# Designing a minibinder against a Sphingomonas PEPxxWA-CTERM protein

The target is a PEPxxWA-CTERM sorting domain-containing protein from Sphingomonas; the sequence may represent just one domain. The binding site is a face of β-strands and their neighboring loops, and the binder is a helical miniprotein of 72 residues. All structures and outcomes here are model predictions, with no experimental testing behind them.

Target sequence: MNMRLGLCASALGLALAATPATASVYVVGISGSMTGTTVTTLCSPGPGCLPADAQRNDAFSGDFSRMLGAINLASGDNPFSFGSIYSGGLFSGIINNDGGVLSGRDLTFSLQTCAPGTPSVGCQVTNGSARLFAVSGGVPEPASWALFLLGFGAVGTAVRRRRPASVWVSFAR

Starting binder: MSPFKAVQIQLEVLIILHQIKNGESIKKAIKEIKKLIKEVKKDAEEDDPDAIFARPLLAYLEEVYKELEKQA

A model of the two together, with the target as the first chain:
Amino acid sequence: MNMRLGLCASALGLALAATPATASVYVVGISGSMTGTTVTTLCSPGPGCLPADAQRNDAFSGDFSRMLGAINLASGDNPFSFGSIYSGGLFSGIINNDGGVLSGRDLTFSLQTCAPGTPSVGCQVTNGSARLFAVSGGVPEPASWALFLLGFGAVGTAVRRRRPASVWVSFAR
Amino acid sequence: MSPFKAVQIQLEVLIILHQIKNGESIKKAIKEIKKLIKEVKKDAEEDDPDAIFARPLLAYLEEVYKELEKQA
């Protein structure tokens, strides 16, 4: 009678104790198709520049393949965002990690070559999205990384302990 | 240079800059940006209707290069 309830509790306990969310660094590559539009400012609207002539829209589409590099991926959905203070741009999306099997969705990019506070003529703004056919990725050898980090960390700790020991000697005076 | 190519180069710059946050060398990033500048400069100097995509991109890349050099 309680044996079936005990088995259900054990199975539920195993499900609740299922793998903690862990993150690993993956070297990620993507391939897919992207589409978007680049808007180029040709002139500032005014007497010599009709609104219809001020901008040029250039649609684009194409297949692509690109290494994203190292990305920290936990189990499940991982939002990523590549942006920079030097760049008028953002490339973002979601990478799902299902036991090391990677997939991606909601990839978008917003890019510009317009410096803030400069004339807008020649400024280009691009908005687009990508559909991924494949996401590839591997985790670098964990043992090699662990040994490297342990070796580097041990040296750093030894240096720090010697510095406090020097202070300790001075303090003991 | 096609608008698609210009977008590919801009995405490459974002990836290069992101790798600095992951511990990649700024000197390596400067080398990669220099390569992109050389590639884009050829297209920006051509008398081609599509040079409109290369010239602003070249100016952007040169700004990124200058900022990275300040930090190297």

Initially, binder helix 1 lies across a hydrophobic patch formed by target Met34, Phe60, Phe82, Phe91, Phe109 and Leu111. Helix 3 meets a more polar region around target Thr40, Thr113 and Gln124. Each round makes substitutions in the parent sequence, the best design so far, and is compared with it.

## Round 1: H18E/P56S

Once H18E/P56S is in the sequence, predicted affinity is higher. Binder Pro56, in helix 3, rests against target Gly122 and Gln124. Serine keeps the Gln124 contact and hydrogen-bonds to the Gly122 backbone, which proline cannot do. In helix 1, Glu18 lies against target Phe82 just as histidine does.

Elsewhere, binder Gln10 gains a hydrogen bond to the target Gln112 backbone and binder Asp50 a salt bridge with target Arg56, while binder Asn22 loses its bond to target Ala70. The new polar contacts plausibly help, though neither substitution can be credited alone. Both are carried forward.

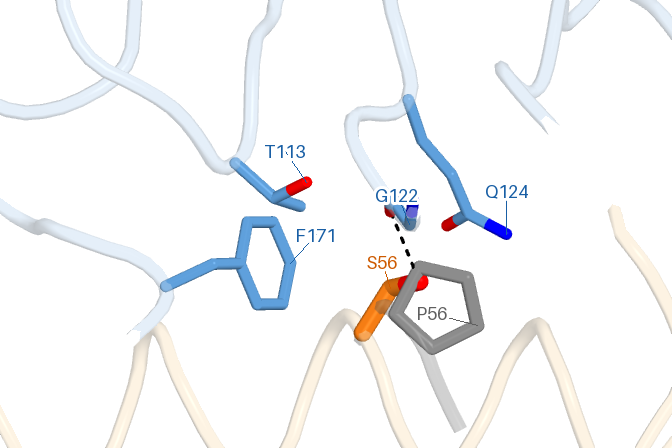
P56S beside target Thr113, Gly122 and Gln124, with the old side chain gray, the new one orange and target residues blue. The close-ups each come from a single predicted structure, whose polar contacts are dashed; the discussion ignores those that don't recur across predictions.

## Round 2: F4A/Q10F

The predicted effect of F4A/Q10F on binding is detrimental. Binder Phe4, early in helix 1, covers target Met34, Phe60, Gly62 and Asp63, whereas alanine reaches only Phe60. Phe10 lies against target Leu111, Gln112 and Thr113 but cannot form glutamine's hydrogen bond. Either the lost packing or the lost bond could be responsible, and the parent sequence stays.

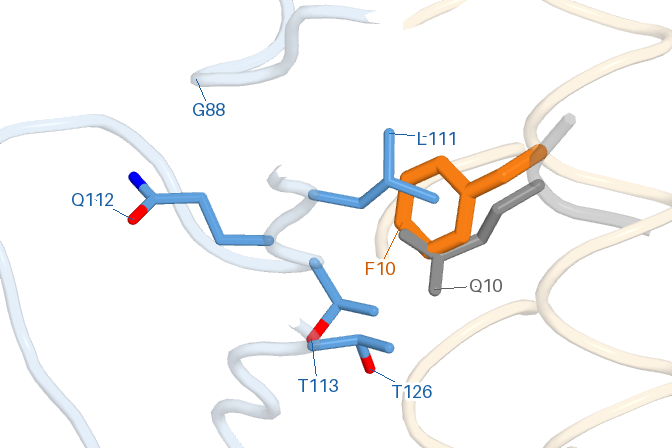
Q10F with target Leu111, Gln112 and Thr113.

## Round 3: I20M/S56I

In this model, I20M/S56I appears to leave the binder worse at binding the target. Binder position 20 has no lasting target contact with either side chain. Ile56 sits against target Thr113 and Gly122 but lacks serine's hydroxyl, so the backbone hydrogen bond disappears. The binder shifts, and its Gln10 loses the bond to target Gln112, suggesting that nonpolar bulk is a poor trade here. The pair is dropped.

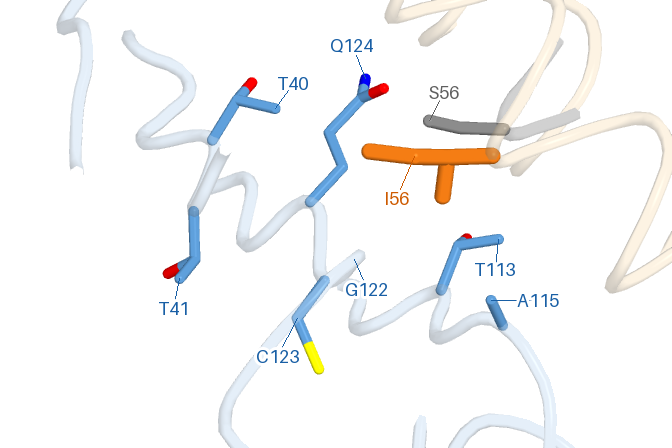
S56I with target Thr113, Gly122 and Gln124.

## Round 4: Q10I/S56D

With Q10I/S56D in place, predicted affinity is much lower. Binder Ile10 still touches target Leu111 but cannot bond to Gln112. Asp56 loses serine's contacts with target Gly122 and Gln124, only grazing Tyr86 and Thr113 as the binder moves. A carboxylate normally cannot donate a hydrogen bond as a hydroxyl does. Losing polar anchors on both helices may explain the size of the drop, and neither substitution is kept.

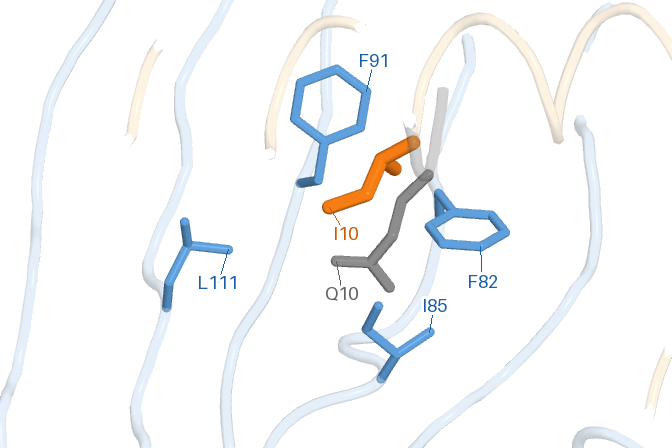
Q10I with target Phe82, Phe91 and Leu111, the old binder overlaid on the new pose.

## Round 5: L14A/I33T

The computed effect of L14A/I33T on binding is strongly detrimental. Binder Leu14, midway along helix 1, rests on target Gly89 and Leu90; alanine merely brushes Phe82 and Gly83. The binder repositions, and its Tyr60 loses a hydrogen bond to the target Ser87 backbone.

Leucine probably fills space left open by the target's glycine. Binder position 33, in helix 2, is away from the interface, but threonine there might weaken the fold. The parent sequence is retained.

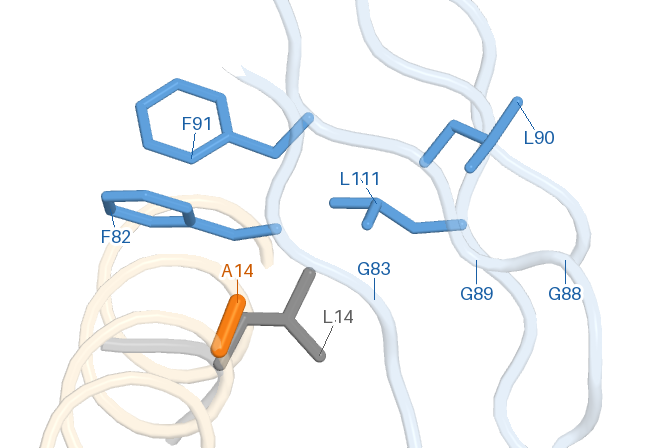
L14A with target Phe82, Gly83, Gly89 and Leu90.

## Round 6: Q8L/F53N

In this model, Q8L/F53N appears to make the binder better at binding the target. Binder Gln8 hydrogen-bonds to target Arg66, whereas leucine instead meets Met34 in the hydrophobic patch. In helix 3, Phe53 spreads over target Thr38, Arg56, Asp58 and Gln124; asparagine replaces this with a hydrogen bond to Gln124. Binder Asp50 loses its salt bridge.

Each new side chain seems better matched to the polarity of its surroundings, although their contributions cannot be separated. This design becomes the parent sequence.

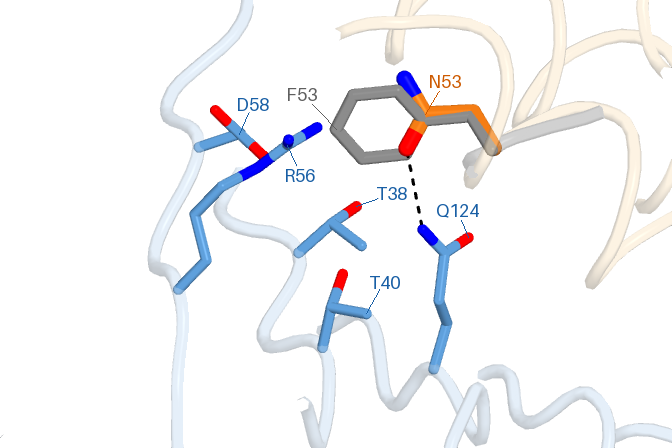
F53N with target Thr38, Arg56, Asp58 and Gln124.

## Round 7: L11I/Q19N

Once L11I/Q19N is introduced, predicted affinity is essentially unchanged. Binder Leu11 sits among target Met34, Phe91, Phe109 and Leu111, and isoleucine keeps all but Leu111. Position 19 only skims the target near Gly69 with either amide. Binder Leu8 loses its Met34 contact without evident cost. The patch seems to tolerate a similar hydrophobic side chain, but the parent sequence stays.

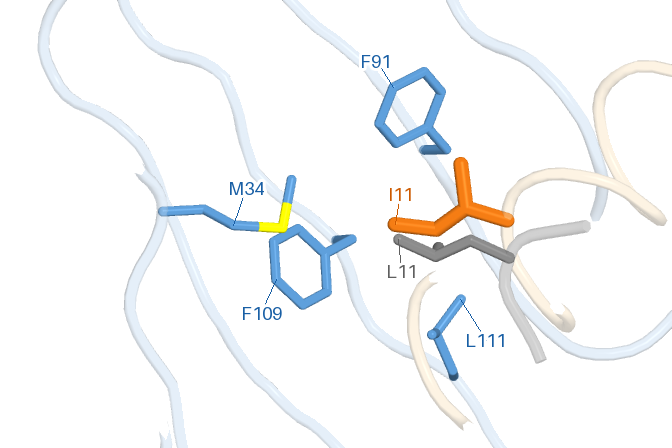
L11I with target Met34, Phe91, Phe109 and Leu111.

## Round 8: Q10L/N22Q

The modelled effect of Q10L/N22Q on binding is unfavorable. Binder Leu10 contacts target Leu111 and Thr113 but gives up the bond to Gln112. Gln22, longer than asparagine, turns a marginal contact with target Ala70 into a backbone hydrogen bond, and the pose changes. Phenylalanine, isoleucine and leucine at binder position 10 all accompany poorer predictions, which suggests that glutamine's amide matters. The pair is discarded.

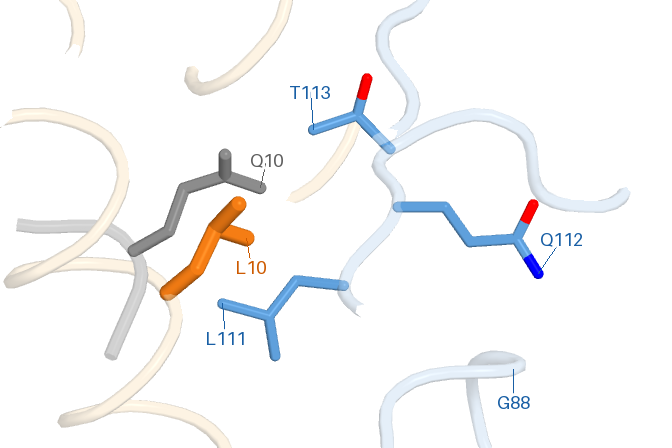
Q10L with target Leu111, Gln112 and Thr113.

## Round 9: Q19N/K21E

In this model, Q19N/K21E appears to leave binding no better or worse. Binder Asn19 again just grazes target Leu68 and Gly69. Lys21, late in helix 1, lies against target Trp168, while glutamate only brushes the arginine-rich tail around Arg162. Despite the complementary charges, no steady salt bridge forms. Neither substitution is carried forward.

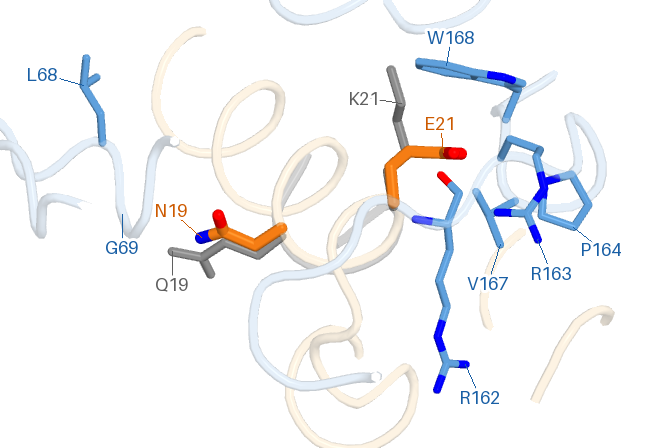
K21E and Q19N with target Leu68, Gly69, Arg162, Arg163 and Trp168.

## Round 10: Q19N/S25D

With Q19N/S25D in the sequence, predicted affinity is about the same. Binder Asn19 remains at the edge of the site, and loop position 25 has no persistent target contact as serine or aspartate. Binder Asp50 regains its salt bridge with target Arg56, with no apparent benefit. The parent sequence stands.

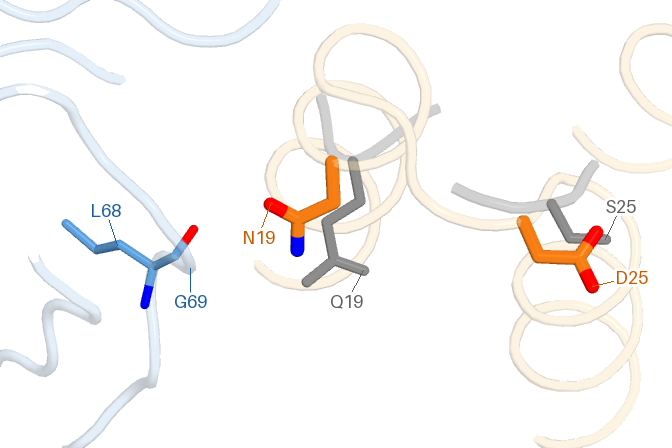
Q19N and S25D, shown with target Leu68 and Gly69.

## Round 11: K21E/S25D

The predicted effect of K21E/S25D on binding is neutral. Binder Glu21 again trades lysine's contact with target Trp168 for glancing contacts along the basic tail, and Asp25 stays clear of the target. Extra negative charge here seems to find no firm partner, and the pair is not kept.

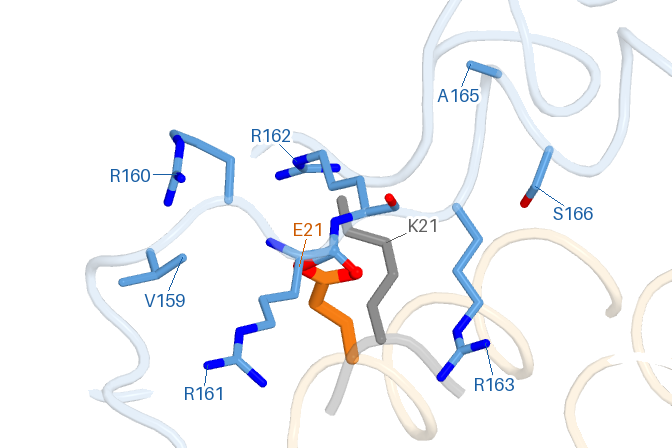
K21E with target Val159, Arg160, Arg161 and Arg163.

## Round 12: S25D/L36F

In this model, S25D/L36F appears neither to improve nor to impair binding. Neither binder position, in the loop or in helix 2, engages the target before or after. Binder Gln10 gains a bond to the target Gly88 backbone, as in several other neutral rounds, so that bond seems to add little. The parent sequence remains.

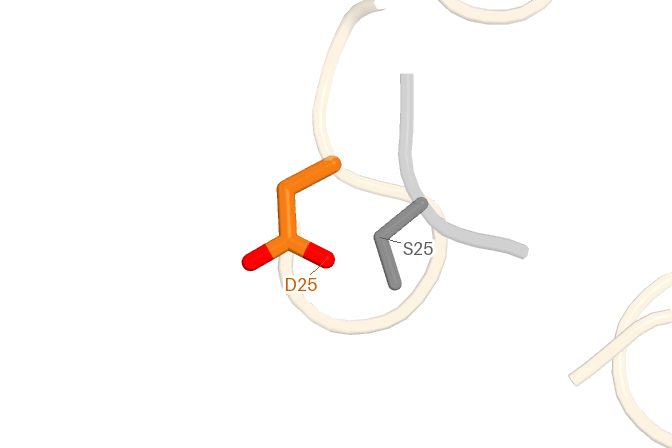
S25D, with no target residue near enough to be drawn.

## Round 13: F4W/N22Q

Once F4W/N22Q is in the sequence, predicted affinity is lower. Binder Trp4 keeps phenylalanine's contacts, extends to target Asp63 and Phe64, and hydrogen-bonds to the Asp63 backbone. Gln22 has only a slight contact with target Ala70, much like asparagine.

Meanwhile, binder Val7 loses target Thr126 and binder Leu8 loses target Met34. The larger ring may disturb its neighbors, but the contacts do not clearly explain the decline, and N22Q also occurs in the unfavorable round 8. Both are dropped.

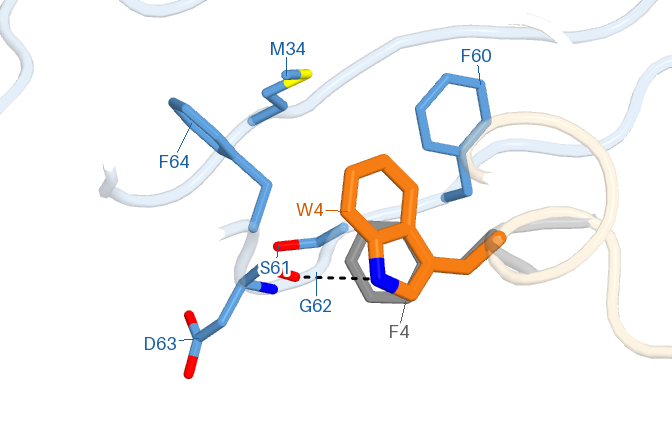
F4W with target Met34, Phe60, Asp63 and Phe64.

## Round 14: K21R/E63P

The computed effect of K21R/E63P on binding is negligible. Binder Arg21 gives up lysine's contact with target Trp168, and Pro63, in helix 3, gives up glutamate's contact with target Phe171. Proline can disrupt a helix, yet no penalty is apparent. These contacts with the target's tail look dispensable. The parent sequence is unchanged.

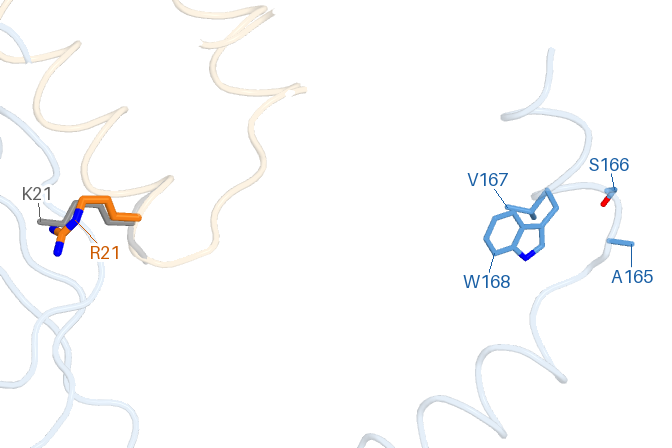
K21R with target Ser166, Val167 and Trp168.

## Round 15: L57W/Y60F

In this model, L57W/Y60F appears to leave the binder far worse at binding the target. In helix 3, Leu57 hardly reaches target Thr113, whereas tryptophan presses against it and hydrogen-bonds to Gln124. Binder Tyr60 bonds to the target Ser87 backbone and lies against Ser87, Gly88 and Thr113. Phenylalanine, lacking the hydroxyl, keeps only the packing against Ser87.

The binder shifts, and helix 1 loses the Gln10 bond to target Gln112 and the Leu11 contact with target Leu111. The added bulk, the missing hydroxyl or both could be the cause. Neither substitution is retained.

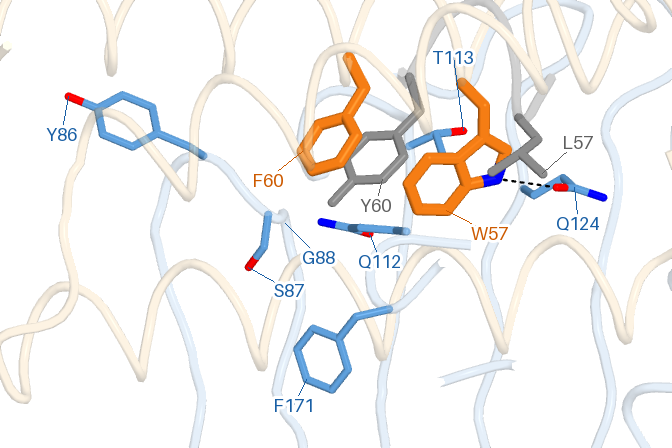
Y60F and L57W with target Ser87, Gly88, Thr113 and Gln124.

## Round 16: I52Y/L57V

With I52Y/L57V in place, predicted affinity is lower. Binder Ile52, in helix 3, touches target Thr40; tyrosine keeps that contact and adds hydrogen bonds to Arg56 and Asp58. Val57, like leucine, only grazes target Thr113. However, the binder moves and its Gln10 loses the bond to target Gln112, so the local gains may cost fit elsewhere. The parent sequence stays.

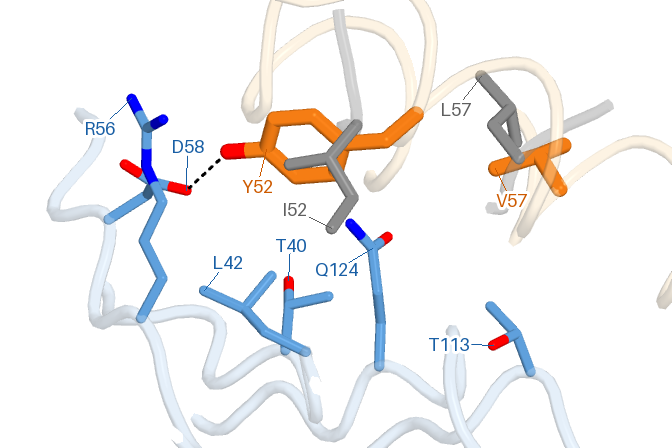
I52Y and L57V with target Thr40, Arg56, Asp58 and Thr113.

## The final design

The best design is that of round 6, carrying Q8L/H18E/F53N/P56S. It is predicted to bind far better than the starting binder, and its interface is modelled with confidence.

Final binder: MSPFKAVLIQLEVLIILEQIKNGESIKKAIKEIKKLIKEVKKDAEEDDPDAINARSLLAYLEEVYKELEKQA

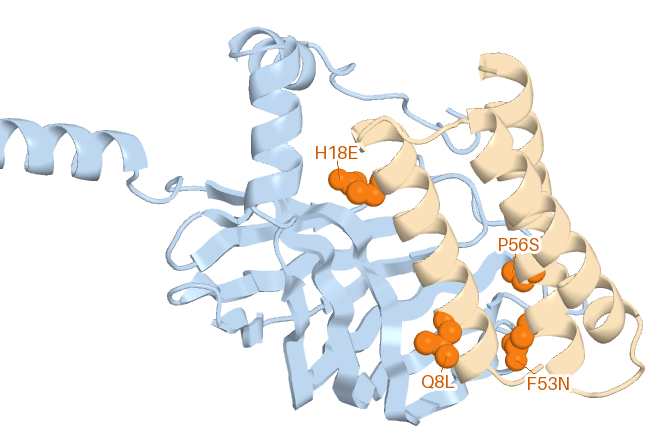
The final complex, with the target pale blue, the binder pale orange and side chains that differ from the start as orange spheres.

## What this target wants from a binder

The predictions favor a hydrophobic face on helix 1, with binder Phe4, Val7, Leu8, Leu11, Leu14 and Ile15 covering the strands around target Met34, Phe60, Phe82 and Phe109. Position 11 accepts isoleucine, while designs with alanine at 4 or 14, or tryptophan at 4, fare worse.

Beside that patch, the predictions favor uncharged hydrogen-bonding side chains: binder Gln10 to the target Gln112 backbone, Ser56 to target Thr113 and the Gly122 backbone, Tyr60 to the target Ser87 backbone, and Asn53 to target Gln124. Because substitutions come in pairs, each individual preference is an inference.

The models argue against hydrophobic replacements at binder position 10, isoleucine or aspartate at 56, and larger aromatics at 52 or 57, where new contacts come with a displaced binder. The changes tried at positions 19, 21, 25, 36 and 63 make little predicted difference.